# Side-chain changes in a nanobody directed at a Runella PIN domain

The target is a PIN domain-containing protein from Runella, possibly represented here by a single domain: MGARYLIDTSGYSRYLDDRLSVESSEFMDSVLEDAPAMCFVVKIELRSFQGDVDREHTIADLVNSSRIIELTDDVIEKTIELRKKAKIKLPDAIIAATAIIHNLTLLSTNDSDFLKVPKLKYKSLNT

The starting binder is a 120-residue nanobody (VHH): QVQLQESGGGSVQAGGSLRLSCVASGSSSPMSQMDWYRQAPGKQRELVAGIKKVGVIKYGDFVKGRFTISRDNAKNTVYLQMDSLKPEDTAVYYCAATERIRGKLQPPYWGHGTQVTVSS

Predicted starting complex, target first:
Amino acid sequence: MGARYLIDTSGYSRYLDDRLSVESSEFMDSVLEDAPAMCFVVKIELRSFQGDVDREHTIADLVNSSRIIELTDDVIEKTIELRKKAKIKLPDAIIAATAIIHNLTLLSTNDSDFLKVPKLKYKSLNT
Amino acid sequence: QVQLQESGGGSVQAGGSLRLSCVASGSSSPMSQMDWYRQAPGKQRELVAGIKKVGVIKYGDFVKGRFTISRDNAKNTVYLQMDSLKPEDTAVYYCAATERIRGKLQPPYWGHGTQVTVSS
Repeated sequence: MGARYLIDTSGYSRYLDDRLSVESSEFMDSVLEDAPAMCFVVKIELRSFQGDVDREHTIADLVNSSRIIELTDDVIEKTIELRKKAKIKLPDAIIAATAIIHNLTLLSTNDSDFLKVPKLKYKSLNT
Repeated sequence: QVQLQESGGGSVQAGGSLRLSCVASGSSSPMSQMDWYRQAPGKQRELVAGIKKVGVIKYGDFVKGRFTISRDNAKNTVYLQMDSLKPEDTAVYYCAATERIRGKLQPPYWGHGTQVTVSS
């Protein structure tokens, strides 16, 4: 029960679209109820969505109830290191580096990009 | 033991509005899920709307746009604002709520229901 989670944009999007399994959706519910961490990149991506009023209101609530992790020098250096070792897009590299530096387990549906990241604690939402 | 009490039902003419409330008591924390169901005579109980503790909302297809669900976690209360009511909305409306205990979702609790009657 001591592990803390970081959720990427795909995890939030699939959760909100009701496209996760029952088991993964219930796990997300439990994580979200405990005020999770959120990478600033994820905040940007979620808040950039233009959808119906209910969806935008829900996103605002999720962001406001999360502790936003901002970019720091150690995350920047880890991001550079990861991008030298693997072909990973900059937003994903920042999210993975944030998880590593802050000792968080990353929740995502993007298995192909994140499973190849060394030293990343990862839990797939594709069950 | 969690107990649910619905209120706000009654009679209204078609086109009118009602606001239902349901208070969950006997729990030290907000319910993980709170829902409204309805059951008309001779029909099966059907979901009207549901709202999670984190604010995620679902509506039944037949009521989208006319009803609005909301909740107040501090009062452990869920609301259903019903606008543009039709005679077809006549039913007993039930509150259902679900706890999460040590990460596990429990079986739902049910209220006794509140009657909504919409006359033409």

Both chains are numbered sequentially, without an antibody numbering scheme. All structures and binding outcomes described here are computed, not measured.

The site lies on helices of the target, where acidic Asp29 and Glu33 adjoin a less polar patch formed by Tyr15, Leu32, Thr58 and Leu62. On the acidic side, the binder's Ser32 (CDR1) hydrogen-bonds to Glu33, Lys52 (CDR2) forms a salt bridge with Asp29, and Arg100 (CDR3) pairs with both carboxylates. The remaining contacts come mainly from CDR2, between Lys53 and Lys58. Each mutant is made from, and compared with, the parent sequence, meaning the best design up to that point.

## K52T

The K52T mutant is predicted to engage the target far less strongly than the parent sequence. Lys52 lies against the target's Asp29 and forms a salt bridge with it. Threonine is short and neutral, so it probably cannot replace that interaction, and no reliable pose emerges.

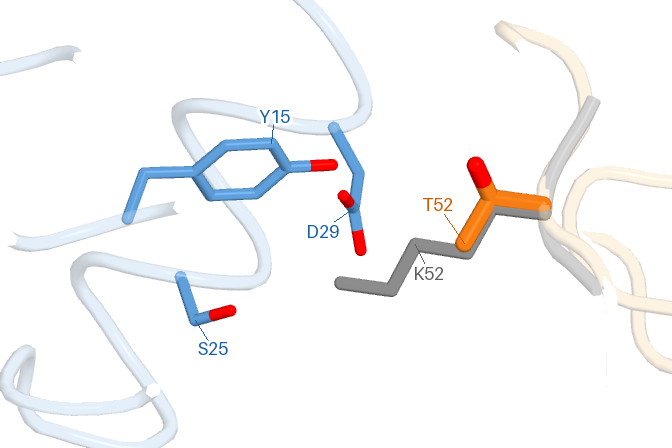
K52T near the target's Tyr15, Ser25 and Asp29, with the old side chain gray, the new one orange and target residues blue, as in all the close-ups. Each close-up shows one of several predicted models, with close polar atoms joined by dashes; the text goes by what most predictions agree on, which may be fewer bonds.

## V54I

The modelled V54I complex is about as tight as that of the parent sequence, which is retained. Isoleucine keeps the valine's contacts with the target's Leu32, Glu33 and Leu62, and also reaches Tyr15. The binder's Lys58 loses its salt bridge with the target's Asp18. The extra carbon appears to fit without net benefit.

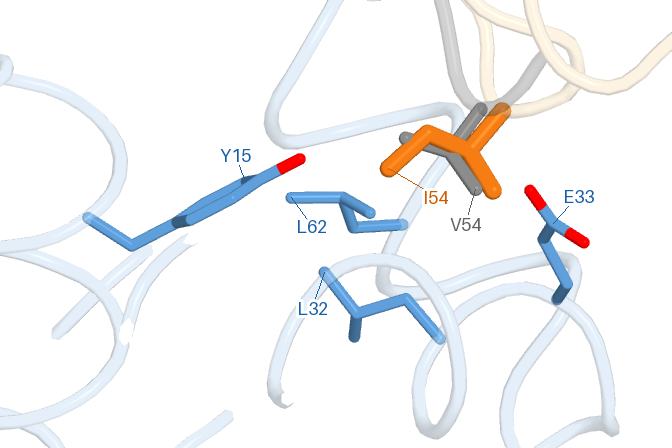
V54I with the target's Tyr15, Leu32, Glu33 and Leu62.

## R100Y

With R100Y, the binder is expected to be a much looser partner. Arg100 rests on the target's Ser30 and bridges Asp29 and Glu33, a role suited to its broad, positively charged guanidinium group. Tyrosine supplies bulk without charge, and the mutant cannot be placed with confidence.

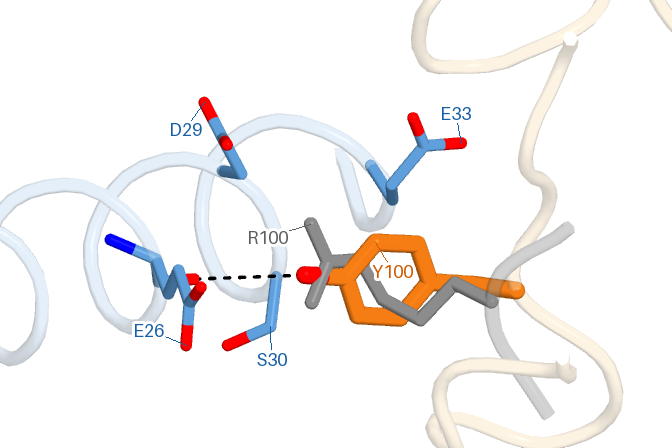
R100Y with the target's Glu26, Asp29, Ser30 and Glu33.

## K53R

K53R makes for a better predicted binder and becomes the parent sequence. Both lysine and arginine lie against the target's Glu33 from this CDR2 position. Nearby, the binder's Val54 gains contact with Tyr15, while its Val56 leaves Thr58 and its Lys58 no longer pairs with Asp18. Arginine keeps the charge and offers more hydrogen-bond donors, which may suit the acidic surface, although the contacts do not clearly explain the gain.

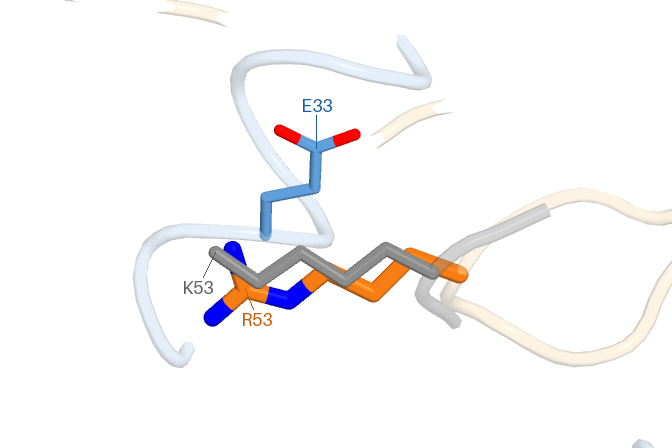
K53R beside the target's Glu33.

## R53Y/R100S

Predicted affinity falls steeply with R53Y/R100S. Both arginines contact the target's Glu33 in the parent sequence, Arg100 through a salt bridge, and without them no credible pose is found. Removing two positive charges from an acidic site is a plausible cause, but their contributions cannot be separated.

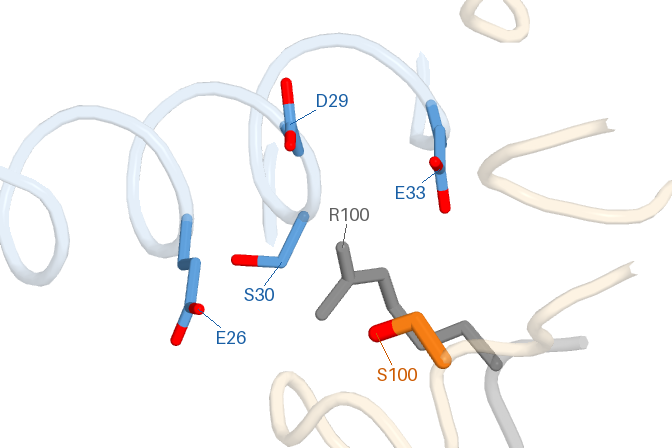
The R100S change with the target's Glu26, Asp29, Ser30 and Glu33.

## S32N

The S32N mutant engages the target less strongly than the parent sequence in the calculations. Asparagine preserves the serine's hydrogen bond to the target's Glu33, but the binder's Val54 loses contact with Tyr15. The larger side chain may need a slightly different seating to make the same bond.

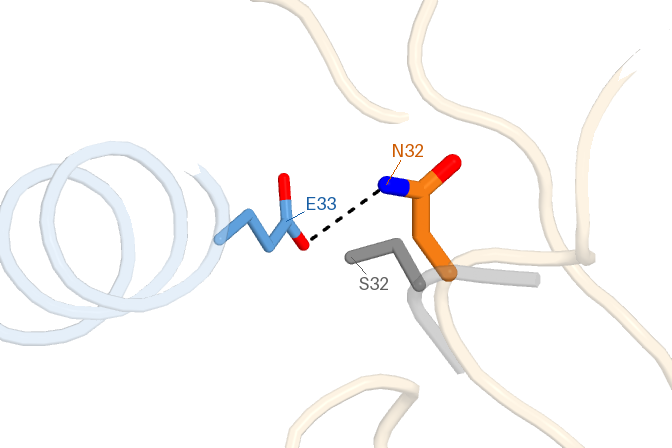
S32N beside the target's Glu33.

## S32I/R100G

The S32I/R100G complex is predicted to be less tight than that of the parent sequence. Ile32 lies against the target's Asp29 and Glu33 but cannot make the serine's hydrogen bond, and Gly100 merely grazes Glu33 where arginine formed a salt bridge. The binder shifts: CDR2 gains contacts with Tyr15, Leu16 and Asp18, while Arg53 leaves Glu33 and Val54 leaves Leu32 and Leu62. The new contacts apparently do not make up for those lost.

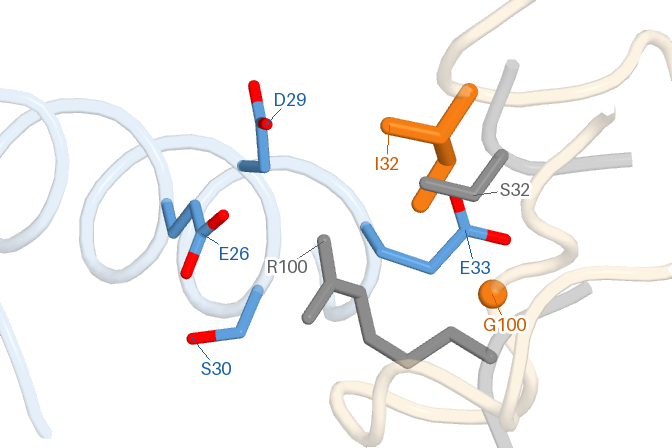
S32I/R100G with the target's Glu26, Asp29, Ser30 and Glu33.

## V56G/T98S

Introducing V56G/T98S gives the target a tighter predicted partner, and both changes enter the parent sequence. Val56 in CDR2 rests on the target's Tyr15, whereas glycine only brushes Thr58. Tyr15 also loses the binder's Val54, but gains hydrogen bonds to Lys52 and to the backbone of Gly55, which gives up its bond to Thr58. Position 98 in CDR3 makes no stable target contact with either residue. Glycine may let CDR2 settle differently around Tyr15, but neither change is tested alone.

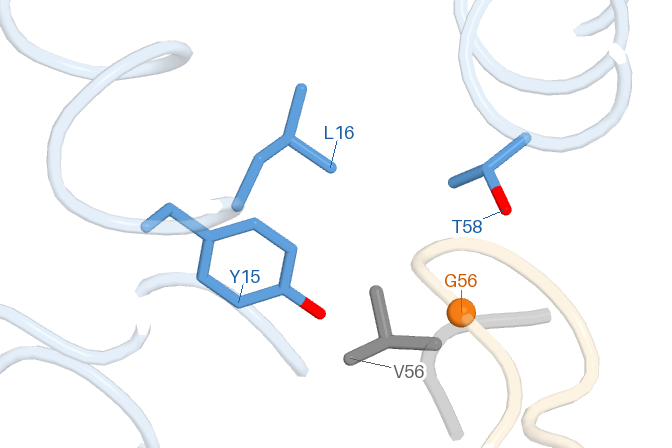
The V56G change with the target's Tyr15, Leu16 and Thr58.

## R100L

R100L makes for a far worse predicted binder. In the current parent sequence, Arg100 lies across the target's Asp29, Ser30 and Glu33 and forms salt bridges with both acids. Leucine can mimic only the hydrocarbon part of arginine, and no reliable pose results. As with tyrosine, the missing charge is a likely cause.

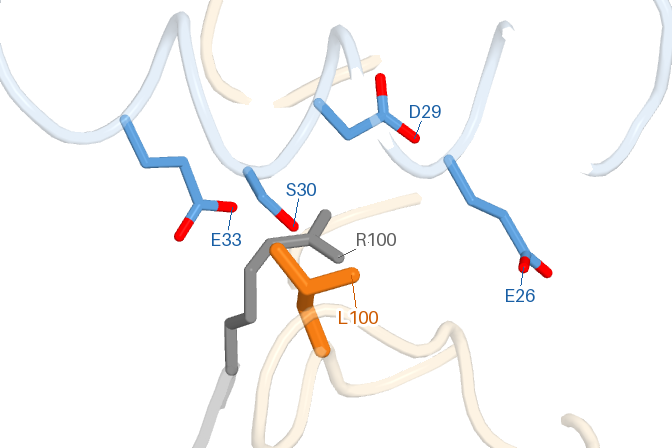
R100L with the target's Glu26, Asp29, Ser30 and Glu33.

## G103S

Computed affinity is essentially unchanged by G103S, and the parent sequence stands. Glycine and serine at this CDR3 position both make only glancing contact with the target's Ser30, so the added hydroxyl seems to have little to act on.

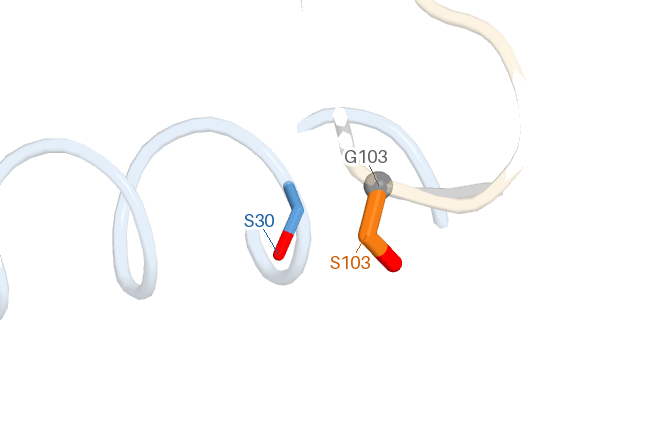
G103S near the target's Ser30.

## G103K

The G103K mutant is predicted to engage the target about as strongly as the parent sequence, and the change is not kept. Lysine makes fuller contact with the target's Ser30 than glycine does but forms no salt bridge, and the binder's Gly55 loses its backbone hydrogen bond to Tyr15. Extra positive charge seems to offer little without an acidic partner.

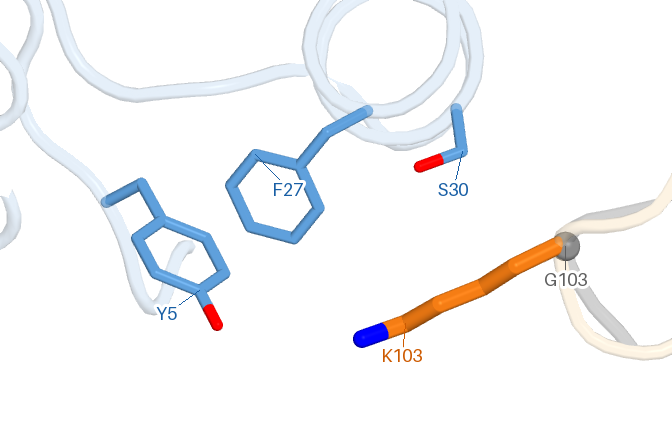
G103K with the target's Tyr5, Phe27 and Ser30.

## S32M/G56T

The S32M/G56T complex is expected to be much less tight than that of the parent sequence, and it has no dependable pose. Methionine removes the hydroxyl that bonds to the target's Glu33, while threonine restores a branched side chain where glycine skims Thr58. Either change, or both, could be responsible.

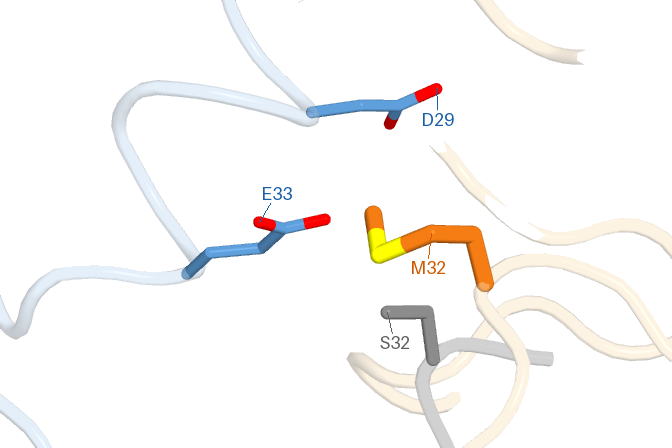
The S32M change with the target's Asp29 and Glu33.

## G55V

With G55V, the target is predicted to find a tighter partner, and this mutant becomes the parent sequence. Gly55 offers only a backbone hydrogen bond to the target's Tyr15, whereas valine nestles against Tyr15, Thr58 and Leu62. The binder's Val54 gives up Leu62 and gains Glu33, and Lys52 loses its bond to Tyr15. Covering this largely nonpolar patch with a compact hydrophobic side chain appears to outweigh the lost hydrogen bonds.

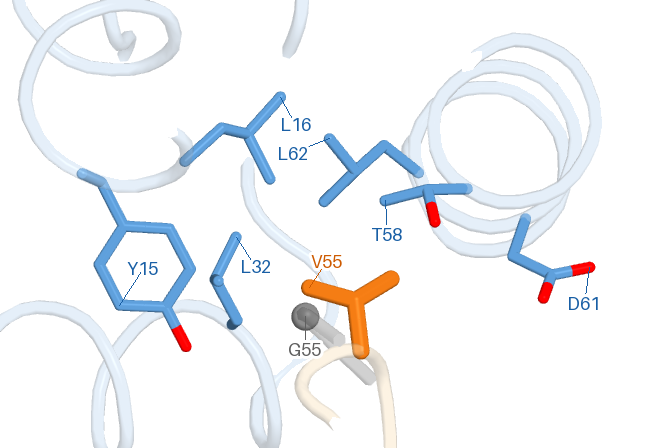
G55V with the target's Tyr15, Leu16, Leu32, Thr58, Asp61 and Leu62.

## S32Y/R100K

S32Y/R100K makes for a much worse binder in the predictions. Tyr32 loses the hydrogen bond to the target's Glu33 and scarcely meets Tyr15 and Asp29. Lys100 pairs with Asp29 alone, where arginine spans both acids. The pose moves, bringing the binder's Ile57 to the target's His57 and Thr58 and separating Lys52 from Asp29. Keeping the charge at position 100 is not enough here, although the bulky tyrosine may contribute to the decline.

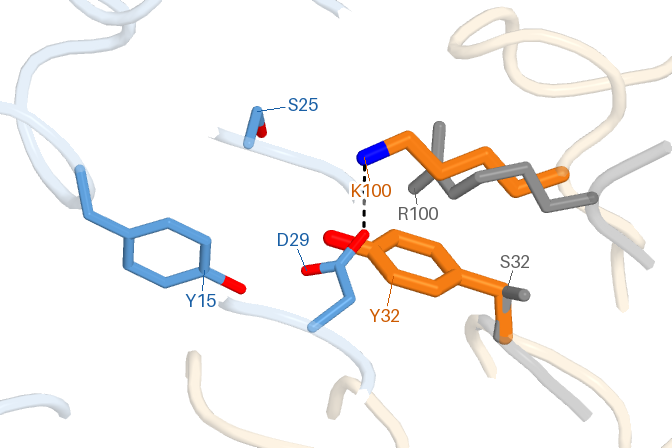
S32Y/R100K with the target's Tyr15, Ser25 and Asp29, with the old binder laid onto the new pose.

## V54L

Predicted affinity declines sharply with V54L. Valine contacts the target's Leu32 and Glu33, while leucine keeps only Leu32, and the binder's Val55 gains Leu16. These modest differences hardly explain so large a loss. Since isoleucine is tolerated in an earlier parent sequence, the position may prefer branching at the β-carbon, which leucine lacks.

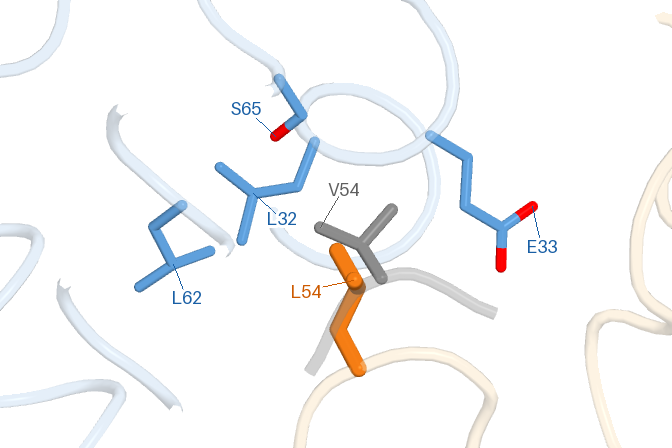
V54L with the target's Leu32, Glu33, Leu62 and Ser65.

## K52N

The K52N mutant is computed to engage the target far more weakly than the parent sequence, and no convincing pose is obtained. Asparagine, like threonine, is polar but lacks the length and charge with which Lys52 pairs with the target's Asp29. The two results together suggest that this salt bridge anchors the interface.

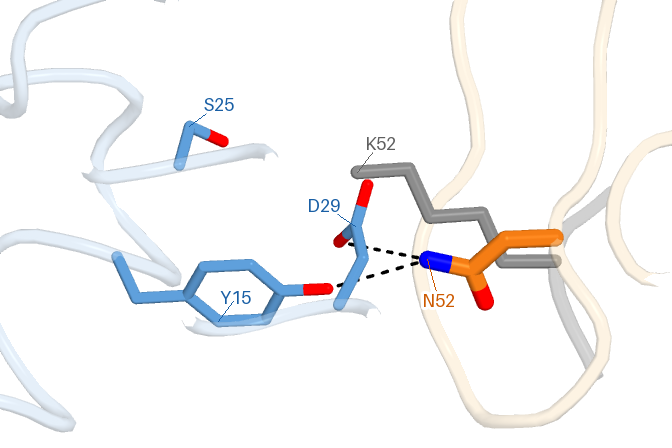
K52N with the target's Tyr15, Ser25 and Asp29.

## The final design and what the target favors

The best design carries K53R/G55V/V56G/T98S: QVQLQESGGGSVQAGGSLRLSCVASGSSSPMSQMDWYRQAPGKQRELVAGIKRVVGIKYGDFVKGRFTISRDNAKNTVYLQMDSLKPEDTAVYYCAASERIRGKLQPPYWGHGTQVTVSS

It is predicted to bind far better than the starting nanobody, with a confidently modelled interface in which Arg53 also forms a salt bridge with the target's Glu33.

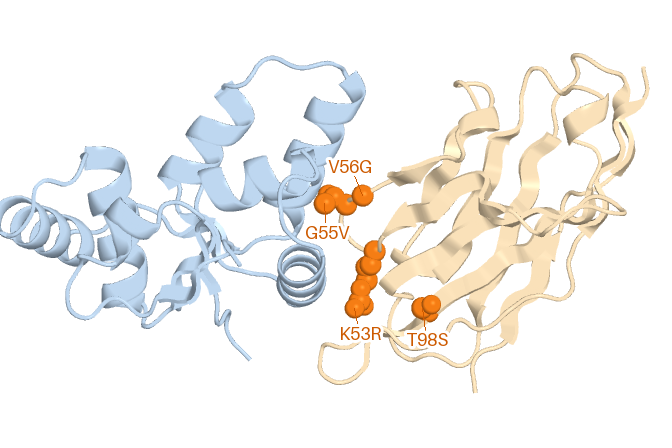
The final complex, with the target pale blue, the binder pale orange and the side chains that differ from the start shown as orange spheres.

The predictions favor long, positively charged side chains facing the target's Asp29 and Glu33: lysine at binder position 52 and arginine at 53 and 100. They also favor a small hydrogen-bonding serine at 32, directed at Glu33. For the neighboring nonpolar patch, they prefer a β-branched residue at 54 against Leu32 and valine at 55 against Tyr15, Thr58 and Leu62. Glycine at 56 and serine at 98 are supported only as a pair, while position 103 is indifferent to the changes tried. The predictions argue against neutral residues at 52 or 100, leucine at 54 and larger side chains at 32, although only asparagine is tested alone at that last position.